# Design review: an antibody Fv against a DUF6922 protein

The target is a DUF6922 domain-containing protein from the Patescibacteria group, and the binder is an antibody Fv.

Target sequence: MLLLSIPKSTQKIFWSCKPSTLDSQKHKEYIVHQVLQHGDLEDYRWLKEQYSRQEIKDIFISKPRPTYQSQTFNFIKNFLLKISQSLPKERYVKSSL

Starting design: VH: QVQLVQSGAEVKKPGASVKVSCKASGYTFDDPDNHWVRQAPGQGLEWMGWIDPNDGDTNFAQIFQGRVTLTRDTSISTAYMDLNRLKSDDTAVYYCARLEYDDTDDDDEEHEVWGAGTTVTVSS VL: DIQMTQSPSSLSASVGDRVTITCQASQDIFELLNWYQQQPGKAPKLLIYDAELLVTGVPSRFSGSGSGTDFTFTISSLQPEDIGTYYCQQLYGNMTFGGGTKLEIK

Co-folded model of the target and the binder:
């Protein structure tokens, strides 16, 4: 079992579970998406301590979640992760309902 | 080769509007954001905004909110920058650019690209 | 908007000198900072991205460092062709440029 040592300031972005129960292998997709969607830069620094840049990119590309704000998606794709391939934005950005 | 070709120089009076075009060639006009940057004579670079060619989503610097409009026509791979209510201090060279640089080893065709610039002169 | 304070605004140096330019962001921008060179009459050219990564084909005498708010750009041995104005740009928020550093050869 690979329990994560999550900083207190970061724990608040994992609202759908107790952070102390997060497993770095089992919950990798959830952890990555929560940090990318809701984390600040310190949370992203923590994320890079847990996973390589390539692992984070692979999850973002292959496992889209339709929960991102449009400008957050643009920032993550183009500036943070620098993904050059076209991605289907509709699979990432929820309609504003 | 990858290029951004801009429309020609413009001379305008205060209060008028200007529309600058930026035609992409040598790449698919759907991946990188299209950025607009201006430079007044003897001054530094000033970022104006970007447009996503895929869906027309935009983001602007605060000082240009309400004065600048960015649009695109994907059928001719062209972005447009409209600036209204021109003032004399809007005299500048206006660049379109692709500012995202990709460092992945799978895709080395995504390089930063600048247009040659369009001179807009606002004088009475 | 994020303010970028670039220093110095101008500098004069001899061929072979080490040149150092700094940028300070008004808030944490991680490593999301580019360095550009603009030669007179030309569009800017990207030299360094993500604070420290050299663009392919840019000479190794150019380097960058920093994270967070404080960033440094260095030319290890100035060449005649390095004349121009250098700009930093943050890419975390509204893509703000620094005020520029005009580099002249003595």
């Amino acid at each position: 079992m690979l329990l994560l040592s999550i900083p207190k300031s970061t724990q608040k972005i994992f609202w759908s579970c107790k952070p102390s129960t997060l497993d770095s292998q089992k919950h990798k997709e959830y952890i990555v998406h929560q940090v990318l969607q809701h984390g600040d830069l310190e949370d992203y620094r923590w994320l890079k301590e847990q996973y390589s840049r390539q692992e984070i990119k692979d999850i973002f590309i292959s496992k889209p979640r339709p929960t991102y704000q449009s400008q957050t998606f643009n920032f993550i794709k183009n500036f943070l992760l620098k993904i050059s391939q076209s991605l289907p934005k509709e699979r990432y950005v929820k309609s504003s309902l | 080769q990858v290029q951004l070709v801009q429309s020609g120089a413009e001379v305008k009076k205060p209060g008028a509007s200007v529309k600058v075009s930026c035609k992409a060639s040598g790449y698919t006009f759907d991946d990188p954001d299209n950025h607009w940057v201006r430079q007044a004579p003897g001054q530094g670079l000033e970022w104006m905004g970007w447009i996503d060619p895929n869906d027309g989503d935009t983001n602007f610097a605060q000082i240009f909110q309400g004065r600048v409009t960015l649009t695109r026509d994907t059928s001719i791979s062209t972005a447009y920058m409209d600036l209204n209510r021109l003032k004399s201090d809007d005299t500048a060279v206006y660049y379109c650019a692709r500012l995202e640089y990709d460092d992945t080893d799978d895709d080395d065709e995504e390089h930063e690209v600048w247009g040659a610039g369009t001179t807009v002169t606002v004088s009475s | 908007d994020i303010q970028m304070t670039q220093s110095p605004s101008s500098l004069s140096a001899s061929v072979g000198d080490r040149v150092t330019i700094t940028c300070q962001a008004s808030q944490d921008i991680f490593e999301l900072l580019n360095w550009y060179q603009q030669q007179p009459g030309k569009a800017p050219k990207l030299l360094i991205y993500d604070a420290e990564l050299l663009v392919t084909g840019v000479p190794s005498r150019f380097s960058g460092s920093g994270s967070g708010t404080d960033f440094t750009f260095t030319i290890s041995s100035l060449q005649p062709e390095d004349i121009g104005t250098y700009y930093c740009q943050q890419l975390y928020g509204n893509m703000t440029f620094g005020g520029g550093t005009k580099l002249e050869i003595k």

Residues are numbered sequentially along each chain, and binder residues are marked heavy or light. All structures and binding changes here are computed predictions, not laboratory measurements.

In the starting design, light L32, L91, Y92 and M95 cover a hydrophobic patch formed by target F75, F79 and L80, while light F30 rests against target L41, Y44 and R45. Heavy D33 hydrogen-bonds to target N74 and N78. Salt bridges surround these contacts: heavy D52, D55 and D57 meet target K89, light D50 meets target R53 and K82, and light D28 meets target R45.

## The charged rim and hydrophobic patch

Step 1 combines heavy D55S and light D50G, and the predicted effect is strongly negative. The edits remove carboxylates that pair with target K89, R53 and K82. Lost charge pairing is a plausible cause, although the variant cannot be placed reliably on the target.

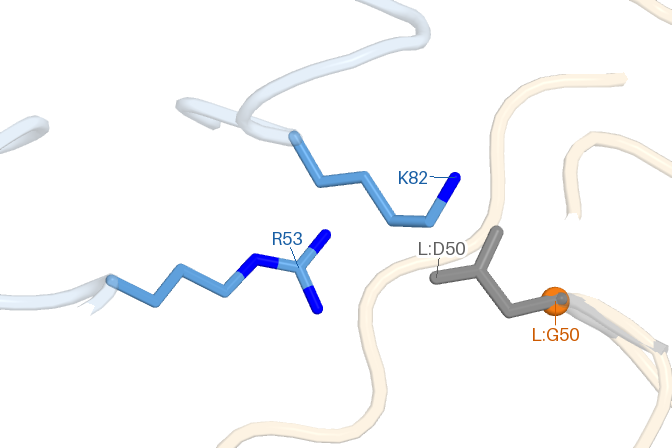
Light D50G, overlaid on the earlier pose near target R53 and K82, with the old side chain gray, the new one orange and target residues blue. Here and below, any dashes link polar atoms that lie close in one sampled model; some don't hold up in repeat predictions, and the text doesn't count them.

Step 2, heavy D107Q with light L32F, is computed to be very unfavorable. Heavy D107 has no lasting contact, whereas light L32 fits against target F75 and L80. The new arrangement is uncertain, but a phenyl ring may suit that space less well than leucine.

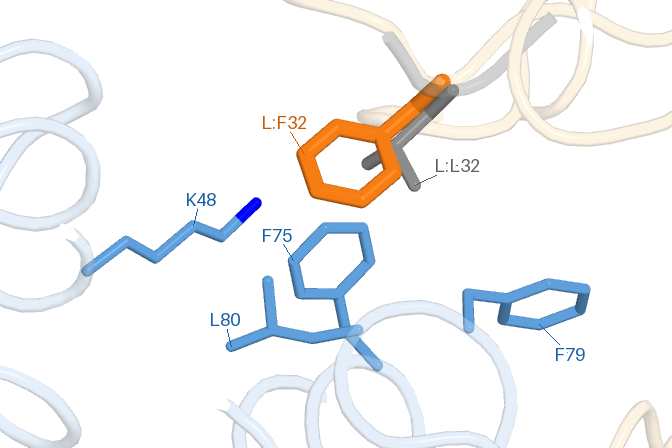
Light L32F beside target F75, F79 and L80.

In step 3, heavy D102R and light D50E are predicted to be tolerated, without a gain, so neither is kept. Heavy R102 trades a hydrogen bond to target S84 for one to N78, but approaches the positive target K77. Light E50 retains the salt bridge to target R53 and lies against K82, suggesting that either acid can serve here.

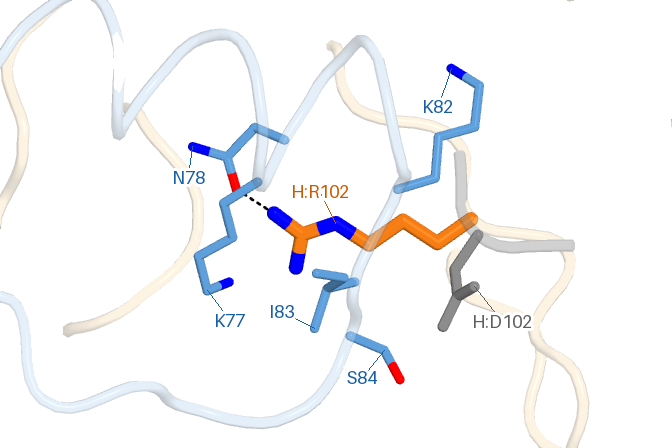
Heavy D102R near target K77, N78 and S84.

Step 4 introduces heavy D57S and E110L with light F30Y and Y92R; predicted affinity decreases sharply. No dependable binding mode emerges. Possible causes include losing heavy D57's bonds to target S70 and K89, and placing a charge where light Y92 covers target L41 and F75.

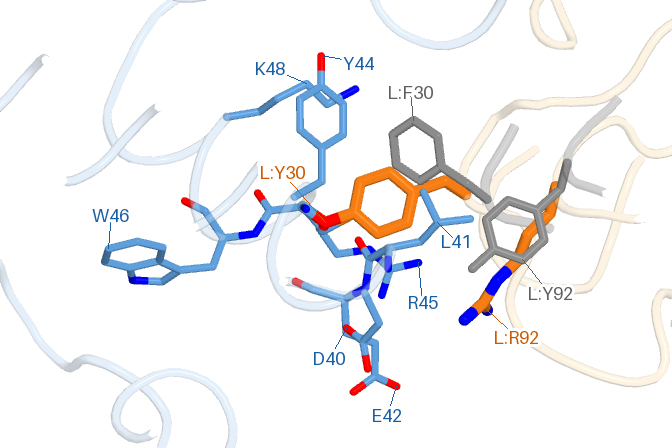
Light F30Y and Y92R with target L41, Y44, R45 and K48.

## The heavy loops and neighboring light contacts

Step 5 joins heavy D33E, Y101M and D102F to light L32A, and is expected to hurt badly. Alanine offers target F75 and L80 less surface, and phenylalanine cannot reproduce heavy D102's hydrogen bond to target S84. The longer acid at heavy 33 may also fit poorly beside target N74 and N78, though the new geometry is unresolved.

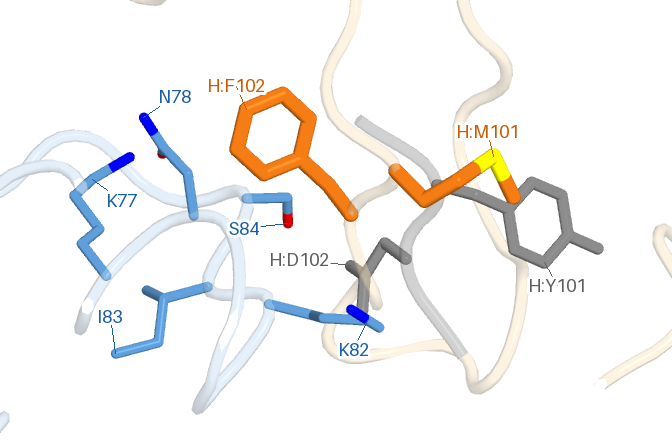
Heavy D102F and Y101M near target K82, I83 and S84.

For step 6, heavy E100A with light D28E, the predicted effect is heavily negative. Alanine shortens a side chain that lies on target N78 and F79, while glutamate may misplace the charge facing target R45. Without a trustworthy structure, either could be responsible.

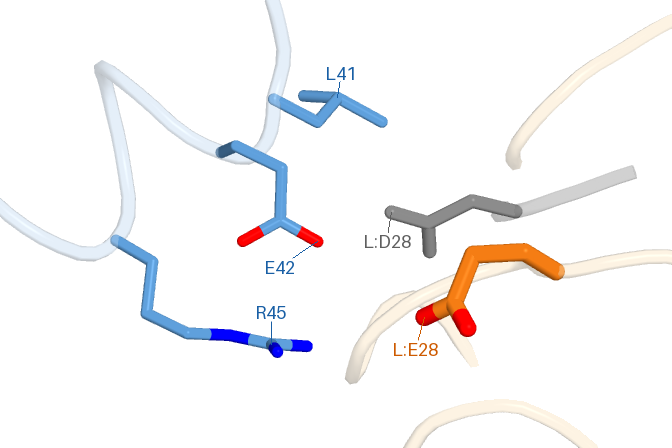
Light D28E beside target L41, E42 and R45.

Step 7 makes heavy N59G and Y101R plus light I29F and L91D, a set predicted to be severely damaging. Light L91 sits against target F79, while the other replaced residues only graze the target. Burying a carboxylate beside that ring is a likely cost, but the variant's placement is uncertain.

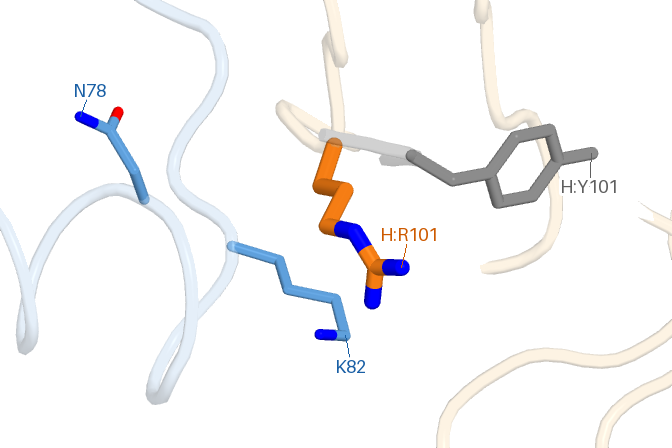
Heavy Y101R, overlaid on the earlier pose near target N78 and K82.

With heavy D33V and light F30Y in step 8, predicted affinity increases, making this the best design so far. Heavy V33 gives up the hydrogen bonds to target N74 and N78 for nonpolar contact with F79. Light Y30 keeps the ring's contacts and adds a hydrogen bond to target K48. Elsewhere, heavy W50 reaches target F79, heavy D57 bonds to target N74, and heavy D102 pairs with target R53. Fuller burial of F79 may explain the gain, though neither edit is tested alone.

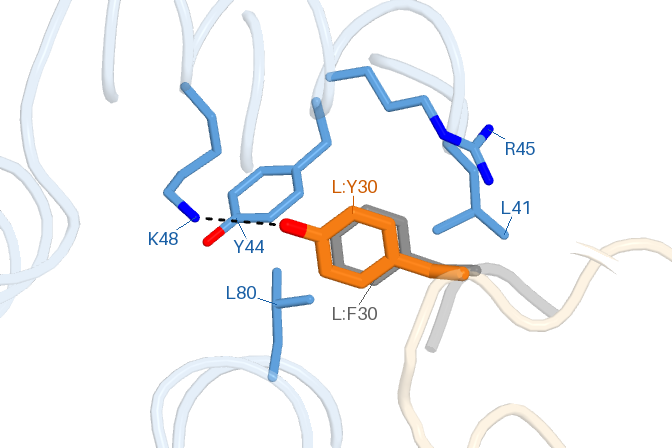
Light F30Y among target L41, Y44, R45 and K48.

## The light loops at target L41, R45 and F79

Step 9 adds heavy E109D and E110I with light D28K and Y30R, and is computed to be highly unfavorable. The light edits replace a salt bridge and an aromatic contact with positive charges near target R45 and K48. Repulsion could explain why no convincing complex is found.

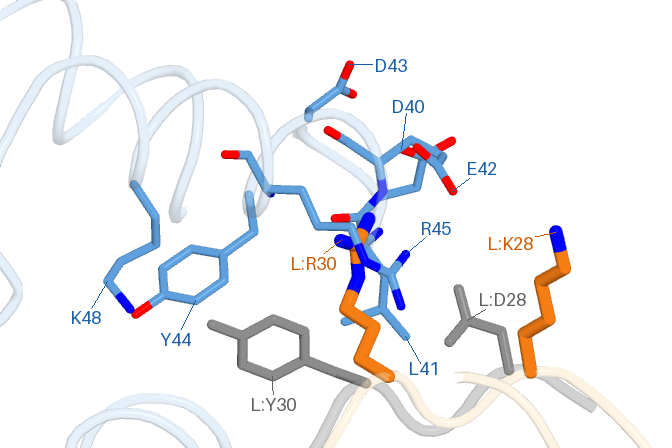
Light Y30R and D28K, overlaid on the earlier pose near target L41, Y44, R45 and K48.

Heavy D55E and light L32S, in step 10, are expected to hurt greatly. The fit is unclear, but small, polar serine seems a poor partner for target F75 and L80. Lengthening heavy D55 may also disturb its salt bridge to target K89.

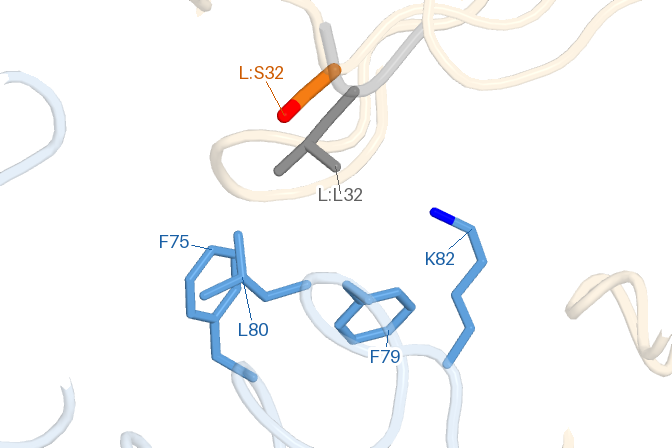
Light L32S, overlaid on the earlier pose beside target F75, F79 and L80.

Step 11 pairs the reversion light Y30F with light M95H, is predicted to be advantageous, and becomes the best design so far. The hydrogen bond to target K48 disappears, so it seems dispensable, and histidine takes over methionine's contact with target F79. The heavy T58 backbone now bonds to target Q71, and heavy D103 replaces D102 as the partner of target R53. These exchanges do not clearly explain the gain.

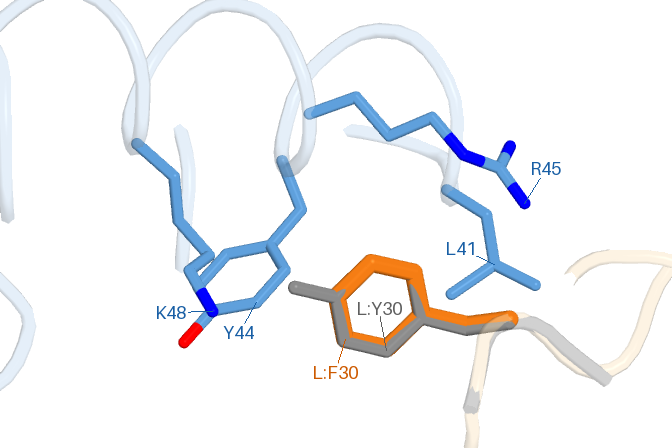
Light Y30F against target L41, Y44, R45 and K48.

After step 12, heavy T104R with light D28N, F30N and L91V, predicted affinity decreases steeply. The light edits remove the charge facing target R45 and the ring on target L41 and Y44, and shorten the side chain at target F79. Heavy R104 might also repel target K57. No reliable structure separates these possibilities.

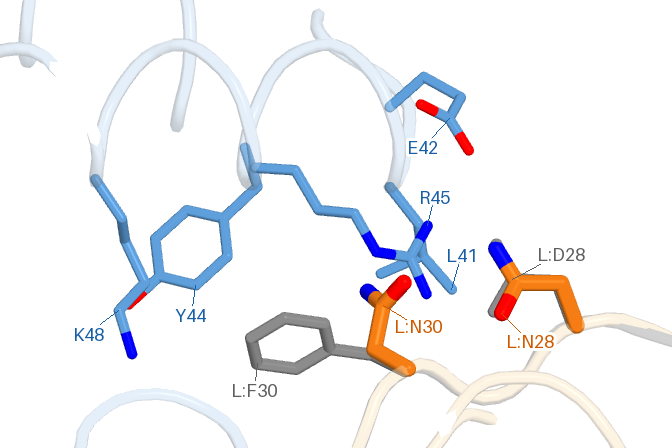
Light F30N and D28N, overlaid on the earlier pose near target L41, Y44 and R45.

## Around target F79 and the K82 loop

Step 13 brings heavy D52I, N59V and L99Q together with light L91I. It is computed to be favorable and is carried forward as the best design so far. Heavy I52 exchanges a salt bridge to target K89 for packing against N74, and heavy V59 loses a hydrogen bond to target Q71. Heavy Q99 newly reaches target F79, which light I91 still covers. Heavy D31 also gains a backbone-to-backbone hydrogen bond with target S84. Together, the new contacts may outweigh the lost polar ones.

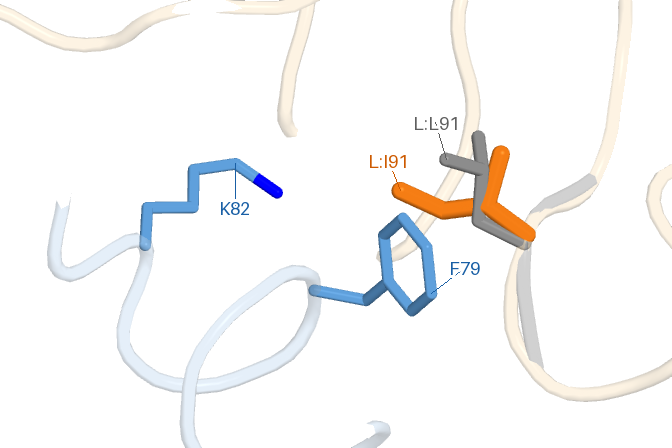
Light L91I beside target F79 and K82.

Step 14, light I29F with light D50W, has a large negative predicted effect. Tryptophan replaces the acid paired with target K82, and phenylalanine adds bulk where light I29 only brushes target L41. Lost charge pairing or crowding could account for the poorly defined complex.

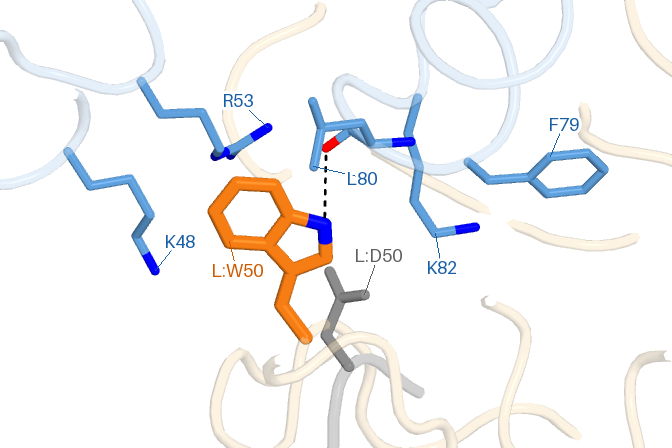
Light D50W near target R53, F79, L80 and K82.

In step 15, heavy Y101N and light Y92H are computed to be neutral and are not kept. Heavy N101 preserves the contacts with target K82 and S84 and adds a hydrogen bond to the K82 backbone. Light H92 covers target L41 and F75 as tyrosine does, consistent with the unchanged outcome.

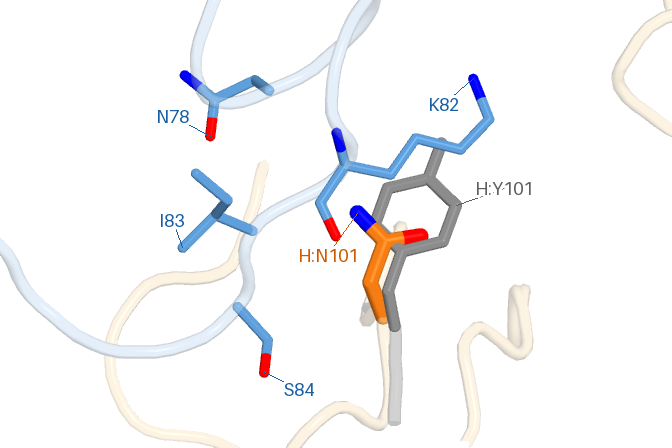
Heavy Y101N alongside target K82, I83 and S84.

## The interface as a whole

The best design overall comes from step 13, with predicted binding far better than the start. It carries heavy D33V, D52I, N59V and L99Q, and light L91I and M95H.

Final design: VH: QVQLVQSGAEVKKPGASVKVSCKASGYTFDDPVNHWVRQAPGQGLEWMGWIIPNDGDTVFAQIFQGRVTLTRDTSISTAYMDLNRLKSDDTAVYYCARQEYDDTDDDDEEHEVWGAGTTVTVSS VL: DIQMTQSPSSLSASVGDRVTITCQASQDIFELLNWYQQQPGKAPKLLIYDAELLVTGVPSRFSGSGSGTDFTFTISSLQPEDIGTYYCQQIYGNHTFGGGTKLEIK

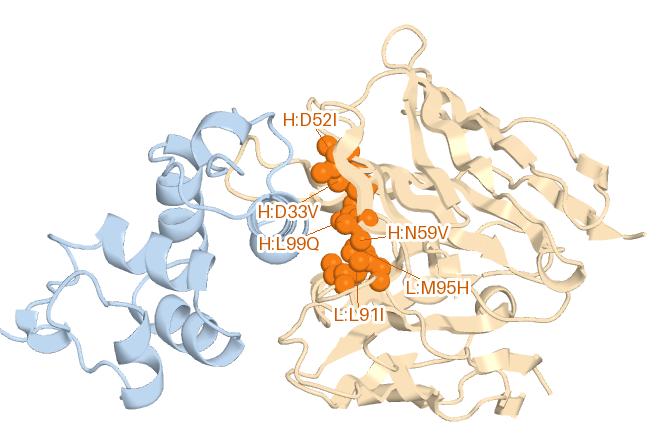
The final complex, with the target pale blue, the binder pale orange and side chains that differ from the start as orange spheres.

Every step combines edits, so preferences at single positions are inferences. The predictions favor uncharged packing around target N74, F75, N78, F79 and L80, supplied by heavy V33, W50, I52 and Q99 and light L32, I91 and H95. They also favor rings facing target L41: phenylalanine or tyrosine at light 30, and tyrosine or histidine at light 92.

At the rim, they favor acids opposite basic residues: light D28 for target R45, aspartate or glutamate at light 50 for target R53 and K82, and heavy D55 and D57 for target K89. The acid at heavy 52 appears expendable, and heavy 101 and 102 accept some polar replacements. The predictions argue against resizing light L32, enlarging light I29, putting charges on the hydrophobic patch, or facing target R45 and K48 with positive side chains.